Target, the YcfA-like protein from Selenomonas artemidis: MWMKKSELIKLLKKYGCTLVREGGNHEIWANKDDERFSVSRTKKEVPMPVVMKILKQAGIKDAGDDSI

Starting design, an 81-residue minibinder: GKSEKEIKNLLIDILKKLGMKEKEFEIEFSKKRVIVDIPDKYEEKVEKISKKLGIELGPGFNFRRKHAEEVVEKFLDYVNQ

A model of the two together, with the target as the first chain:
């Protein structure tokens, strides 16, 4: 199962995340606490396991932040 | 422990040995994470290696600062074999 990048971006913005800068290959995002994480620039679809990692790093899923 | 500069230099060595040129990647130290921007075509290779080494990475080649010495040491051992 996968999510369109556009829908992932809408979800990140809904929870207060912002785009900080674009790198050569990844966009660099931050949550409200300035905890930074990466989203692929070029992939239009994101596998759900990767979506879940991004949400954990953004602080949207409780127990995952400290591991990655 | 290793300084940010030392970690960065070792990461550059690792990434080059994996086949990347310096102009193809970027390294940023943020508050909690080391953010390493690598080309998508190397992401699968890095992920496969990380699984062999028992290391979990975020998209790209991203990891927590507190794990930086372990990540670097394990990847160096891998690329230097």
């Amino acid at each position: 199962m996968w999510m369109k990048k556009s829908e992932l971006i809408k979800l990140l913005k809904k929870y207060g995340c912002t785009l900080v800068r674009e790198g050569g290959n990844h966009e660099i995002w931050a949550n409200k606490d300035d905890e930074r994480f990466s989203v692929s620039r070029t992939k239009k679809e994101v596998p759900m396991p990767v979506v879940m990692k991004i949400l954990k790093q953004a602080g949207i899923k409780d127990a995952g932040d400290d591991s990655i | 422990g290793k300084s940010e500069k030392e970690i960065k230099n070792l990461l550059i060595d690792i990434l080059k040995k994996l086949g990347m040129k310096e102009k193809e990647f970027e390294i940023e130290f943020s508050k909690k994470r080391v953010i390493v921007d690598i080309p998508d075509k190397y992401e699968e290779k890095v992920e496969k290696i990380s699984k062999k080494l028992g290391i979990e990475l975020g998209p790209g080649f991203n990891f927590r600062r507190k794990h930086a010495e372990e990540v670097v040491e394990k990847f160096l051992d891998y690329v230097n074999q």

The site spans target strands bearing Arg21, His26, Ile28 and Asp34 to Ser38, and a helical face bearing Lys53, Ile54 and Gln57. Around them lie loops containing Gly23 to Asn25, Thr42, Lys43 and Asp65 to Ile68. All structures and binding outcomes here are computed predictions, not measurements. Each variant is built on, and compared with, the current lead, initially the starting design.

For the Ile38→Gln variant, we expect weaker binding than for the starting design. Either side chain at this binder loop position only grazes target Asn25 and His26, so local contacts do not explain the result. Farther away, binder Arg64 loses its hold on target Asp66, which may contribute. Ile38 is retained.

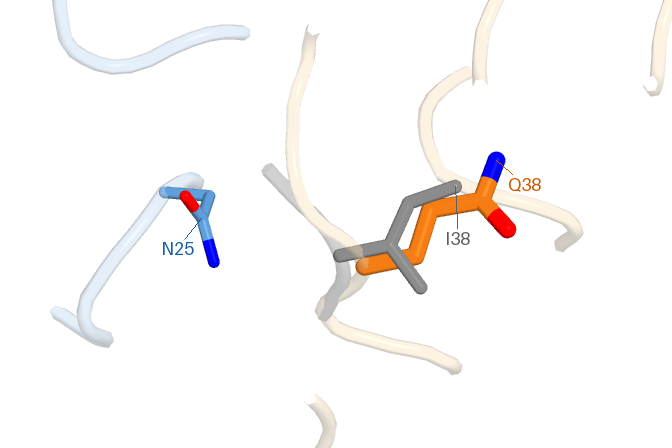
Ile38→Gln beside target Asn25, with the old side chain in gray, the new one in orange and target residues in blue. Throughout, dashed lines are the polar contacts of just the one model drawn; the text goes by what most predictions agree on, which may be fewer bonds.

The Arg64→His variant is predicted to bind the target more weakly. From a binder loop, arginine hydrogen-bonds to the backbone of target Asp66 and lies against that residue and Ile68. Histidine makes no lasting contact, probably because it is too short and too weakly charged to engage this acidic segment. Arg64 stays.

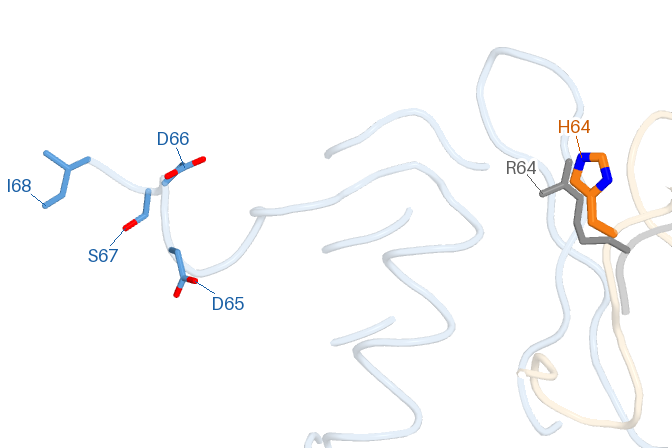
Arg64→His with target Asp65, Asp66, Ser67 and Ile68.

The Glu28→Trp form of the binder grips the target far less tightly in the model. Glu28, on the binder's first strand, forms salt bridges with target Arg21 and Arg36. Tryptophan rests against target Arg21, Gly23 and Ile28, but this added surface apparently cannot replace a negative charge between two arginines. The mutation is discarded.

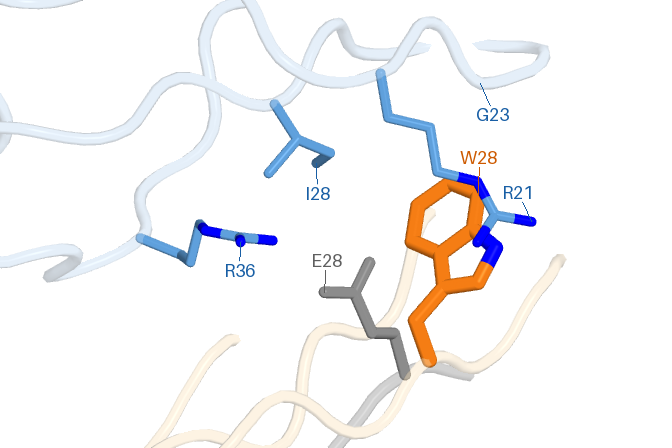
Glu28→Trp with target Arg21, Gly23, Ile28 and Arg36.

Glu28→Phe is, in short, predicted to be much worse. The complex cannot be modelled reliably, so no contacts can be assigned to the phenylalanine. Like tryptophan, it removes the carboxylate that pairs with target Arg21 and Arg36, suggesting the same cause. Glu28 is kept.

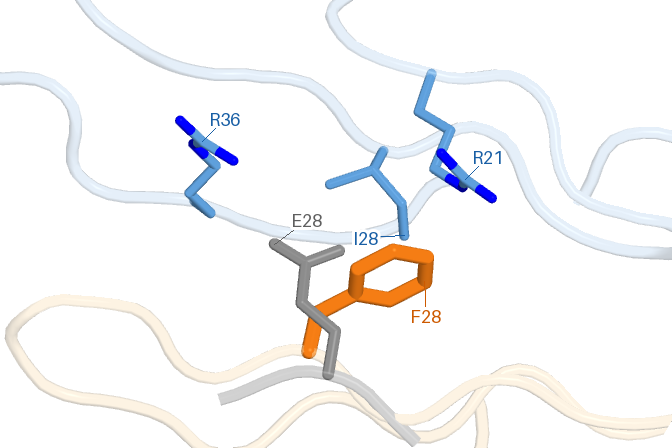
Glu28→Phe with target Arg21, Ile28 and Arg36.

For Pro59→Gln, the expected binding is far weaker than the current lead's. The binder's loop proline sits against target Ile54. Glutamine keeps that contact, reaches target Val50 and gains a backbone hydrogen bond to target Gln57, while binder Arg33 no longer rests against Gln57. The contacts alone do not account for so large a drop, and the loop may depend on proline's rigidity. Pro59 remains.

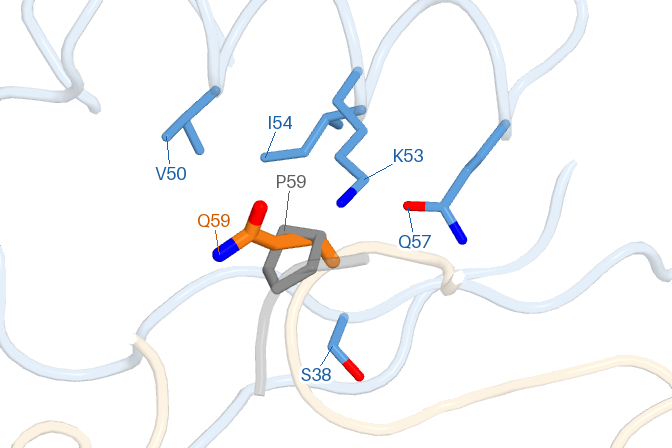
Pro59→Gln with target Ser38, Val50, Lys53, Ile54 and Gln57.

Overall, the Asn62→Thr variant binds the target more strongly in the prediction. Asparagine in this binder loop hydrogen-bonds to target Ser38, whereas threonine only brushes Ser38 and Gln57. The benefit may therefore be indirect: binder Pro59 now meets target Ser38, binder Glu56 meets target Lys53, and binder Arg33 gains a salt bridge with target Asp66. A compact, branched side chain perhaps lets the loop settle closer. This variant becomes the current lead.

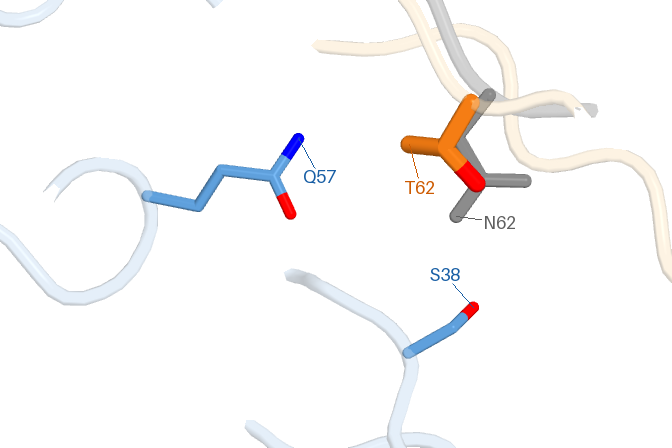
Asn62→Thr with target Ser38 and Gln57.

With Arg33→Lys, the binder's modelled grip is looser. Arg33 extends from a binder loop to hydrogen-bond with the backbone of target Arg36, Gln57 and Ile68, also lying against Gln57 and pairing with Asp66. Lysine keeps the bonds to Arg36 and Ile68 but loses the rest. Its single amino group probably cannot span as many acceptors as arginine's broad guanidinium group. Arg33 is retained.

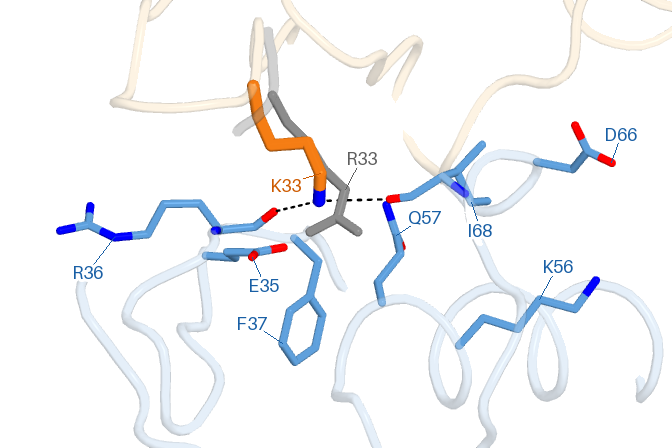
Arg33→Lys with target Arg36, Gln57, Asp66 and Ile68.

In a word, the prediction for Asp40→Ala is worse. Asp40, in the binder's second helix, hydrogen-bonds to target Thr42. Alanine has no side-chain acceptor and makes only glancing contact with target Asn25, so the lost bond is the likely cost. Asp40 stays.

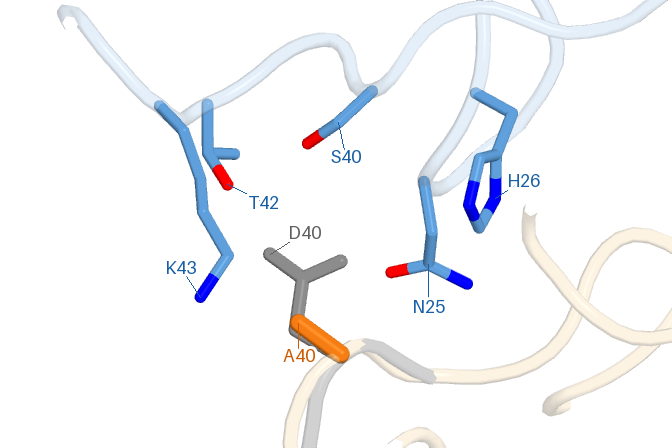
Asp40→Ala with target Asn25, Ser40, Thr42 and Lys43.

For the Lys32→Tyr variant, we expect stronger binding than the current lead's. The binder's loop lysine forms salt bridges with target Glu35 and Asp66. Tyrosine gives these up and lies against target Asp34 and Glu35, where a broad ring may be worth more than exposed, flexible ion pairs. Elsewhere, binder Asp40 gains contacts with target Ser40 and Lys43, although binder Arg33 loses its salt bridge with target Asp66. The current lead now carries Asn62→Thr + Lys32→Tyr.

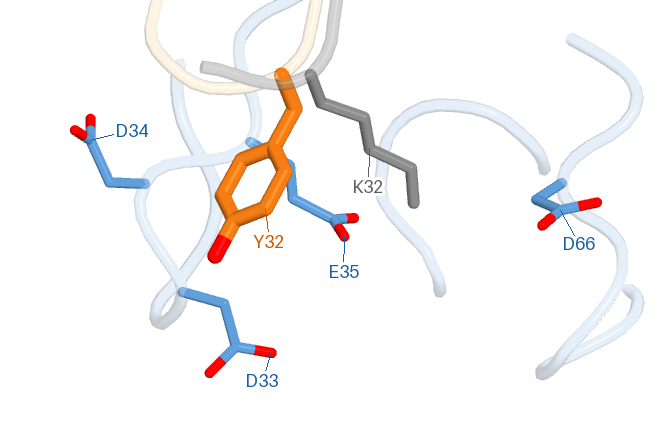
Lys32→Tyr with target Asp33, Asp34, Glu35 and Asp66.

All told, Arg33→Asn is predicted to bind much more weakly. Of arginine's backbone partners on the target, asparagine keeps only Arg36, and it seems too short to reach Gln57 and Ile68. The hydrogen bonds from binder Leu57 to target Lys53 and from binder Arg64 to target Asp66 also disappear, suggesting that this whole side of the interface loosens. The mutation is dropped.

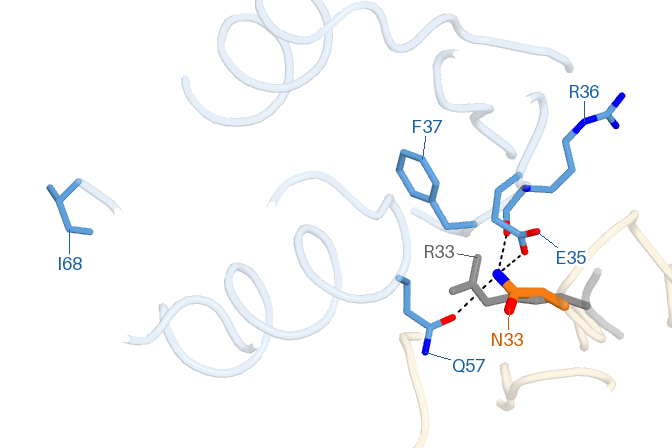
Arg33→Asn with target Arg36, Gln57 and Ile68.

The Pro39→Ser form is expected to hold the target less tightly. Both residues at this binder loop position sit only at the fringe of target Asn25. With serine, however, binder Glu24 and Asp37 each lose a hydrogen bond to Asn25, and binder Asp40 loses its bond to target Ser40. Proline may serve to hold its neighbors in position, and it is kept.

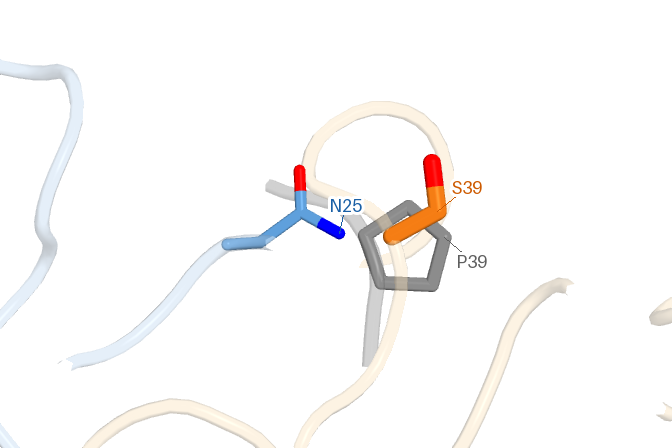
Pro39→Ser beside target Asn25.

The predicted effect of Glu43→Asp is best summed up as neutral. Glutamate in the binder's second helix hydrogen-bonds to target His26, while the shorter aspartate forms a salt bridge with target Lys43 instead. One polar contact appears to offset the other, and the current lead keeps Glu43.

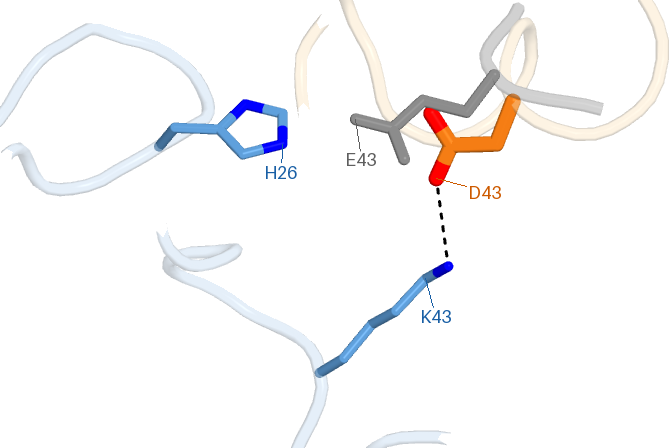
Glu43→Asp with target His26 and Lys43.

For Tyr32→Arg, expected binding is weaker than the current lead's. Arginine forms a salt bridge with target Glu35, much as the original lysine does, but gives up the ring's contact with target Asp34. Hydrogen bonds to target Asn25 and Asp66 are lost elsewhere. Both basic residues thus trail tyrosine, suggesting that surface contact matters more here than complementary charge. Tyr32 remains.

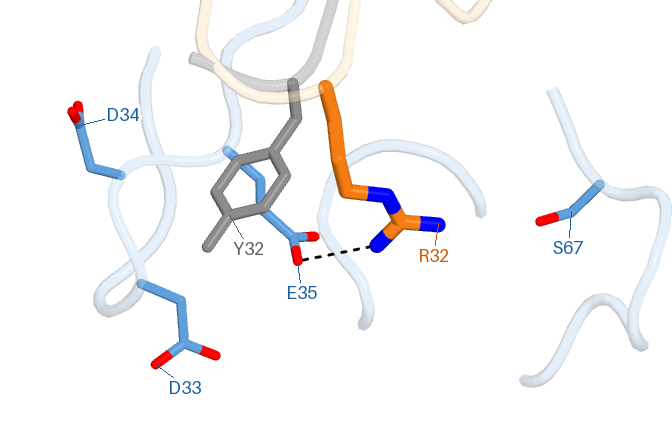
Tyr32→Arg with target Asp33, Asp34, Glu35 and Ser67.

Overall, the Asp37→Pro variant binds far more weakly in the model. Asp37, on the binder's second strand, hydrogen-bonds to the backbone of target Gly24, Asn25 and His26 and to the side chains of the latter two. Proline merely rests against His26. Loss of this network is the likely cause, and proline may also distort the strand. The mutation is discarded.

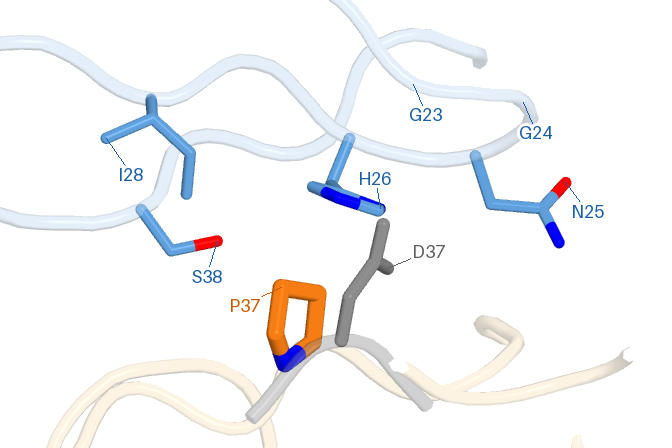
Asp37→Pro with target Gly24, Asn25 and His26.

The Arg33→Gln form has a much looser predicted grip. Glutamine keeps the bond to the backbone of target Arg36 and adds one to target Glu35, but no longer engages target Gln57 or Ile68. As with asparagine, nearby polar contacts do not seem to replace arginine's reach across the site. Arg33 stays.

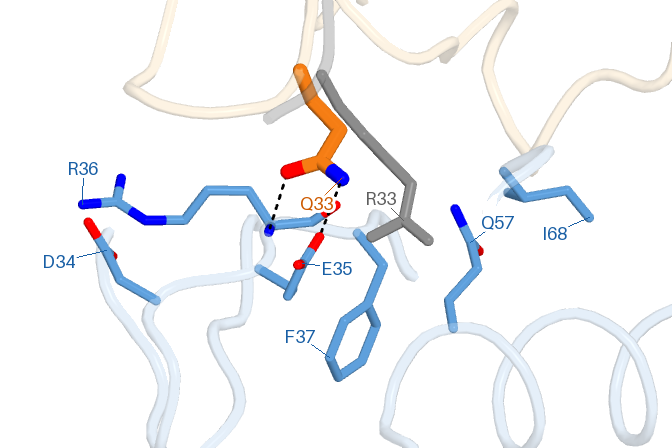
Arg33→Gln with target Glu35, Arg36, Gln57 and Ile68.

Put briefly, Asp37→Ala is predicted to be much worse. Alanine touches target His26 but makes none of aspartate's hydrogen bonds, and binder Glu43 also loses its bond to His26. Alanine lacks proline's backbone constraint yet also fares poorly, which points to the missing carboxylate in both cases. Asp37 is retained.

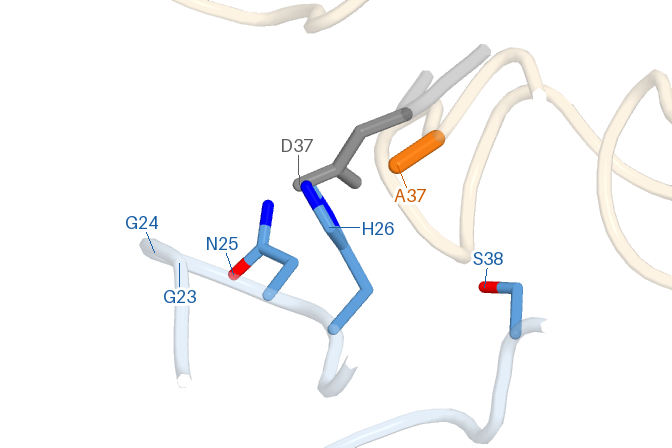
Asp37→Ala with target Gly24, Asn25 and His26.

For the Arg33→His variant, we expect far weaker binding than the current lead's. Histidine leans against target Glu35 and makes none of arginine's hydrogen bonds to the target backbone, while binder Arg64 loses its hold on target Asp66. Lysine, the only long, positively charged replacement tried, costs the least, consistent with a need for both reach and charge. Arg33 is kept.

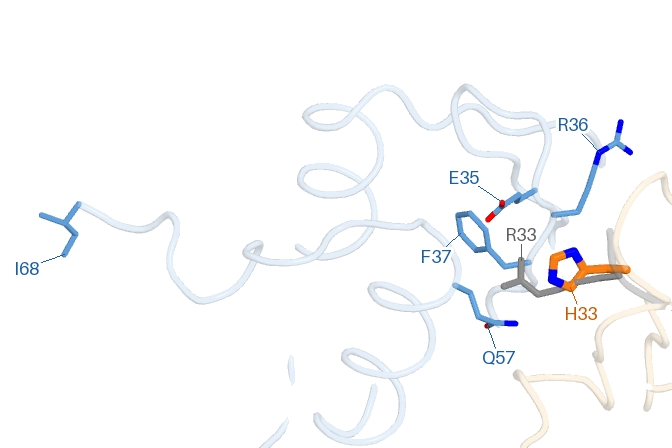
Arg33→His with target Glu35, Arg36, Gln57 and Ile68.

The best design overall is Asn62→Thr + Lys32→Tyr, which has a confidently modelled interface and is predicted to bind far more strongly than the starting design.

Final design: GKSEKEIKNLLIDILKKLGMKEKEFEIEFSKYRVIVDIPDKYEEKVEKISKKLGIELGPGFTFRRKHAEEVVEKFLDYVNQ

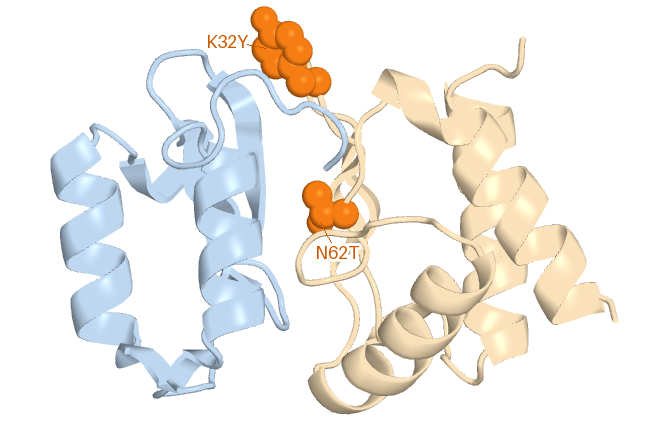
The whole final complex, with the target in pale blue, the binder in pale orange and the side chains that differ from the start as orange spheres.

The predictions favor a binder built around three charged anchors. Binder Glu28 supplies an acid between target Arg21 and Arg36, binder Asp37 offers a compact carboxylate to target Gly24 to His26, and binder Arg33 links the backbone of target Arg36, Gln57 and Ile68. Aromatic rings at 28, alanine or proline at 37 and shorter, neutral residues at 33 all carry large predicted penalties, and even lysine at 33 falls short.

Around these anchors, the models favor binder Arg64 against target Asp66 and Ile68, binder Asp40 near target Thr42, and either acid at binder position 43. They prefer tyrosine to a basic residue at binder position 32, despite the acidic target surface, and threonine to asparagine at 62. They also favor keeping binder Pro59 against target Ile54, along with binder Ile38 and Pro39, whose polar replacements are predicted to weaken binding even though these two residues make little direct contact.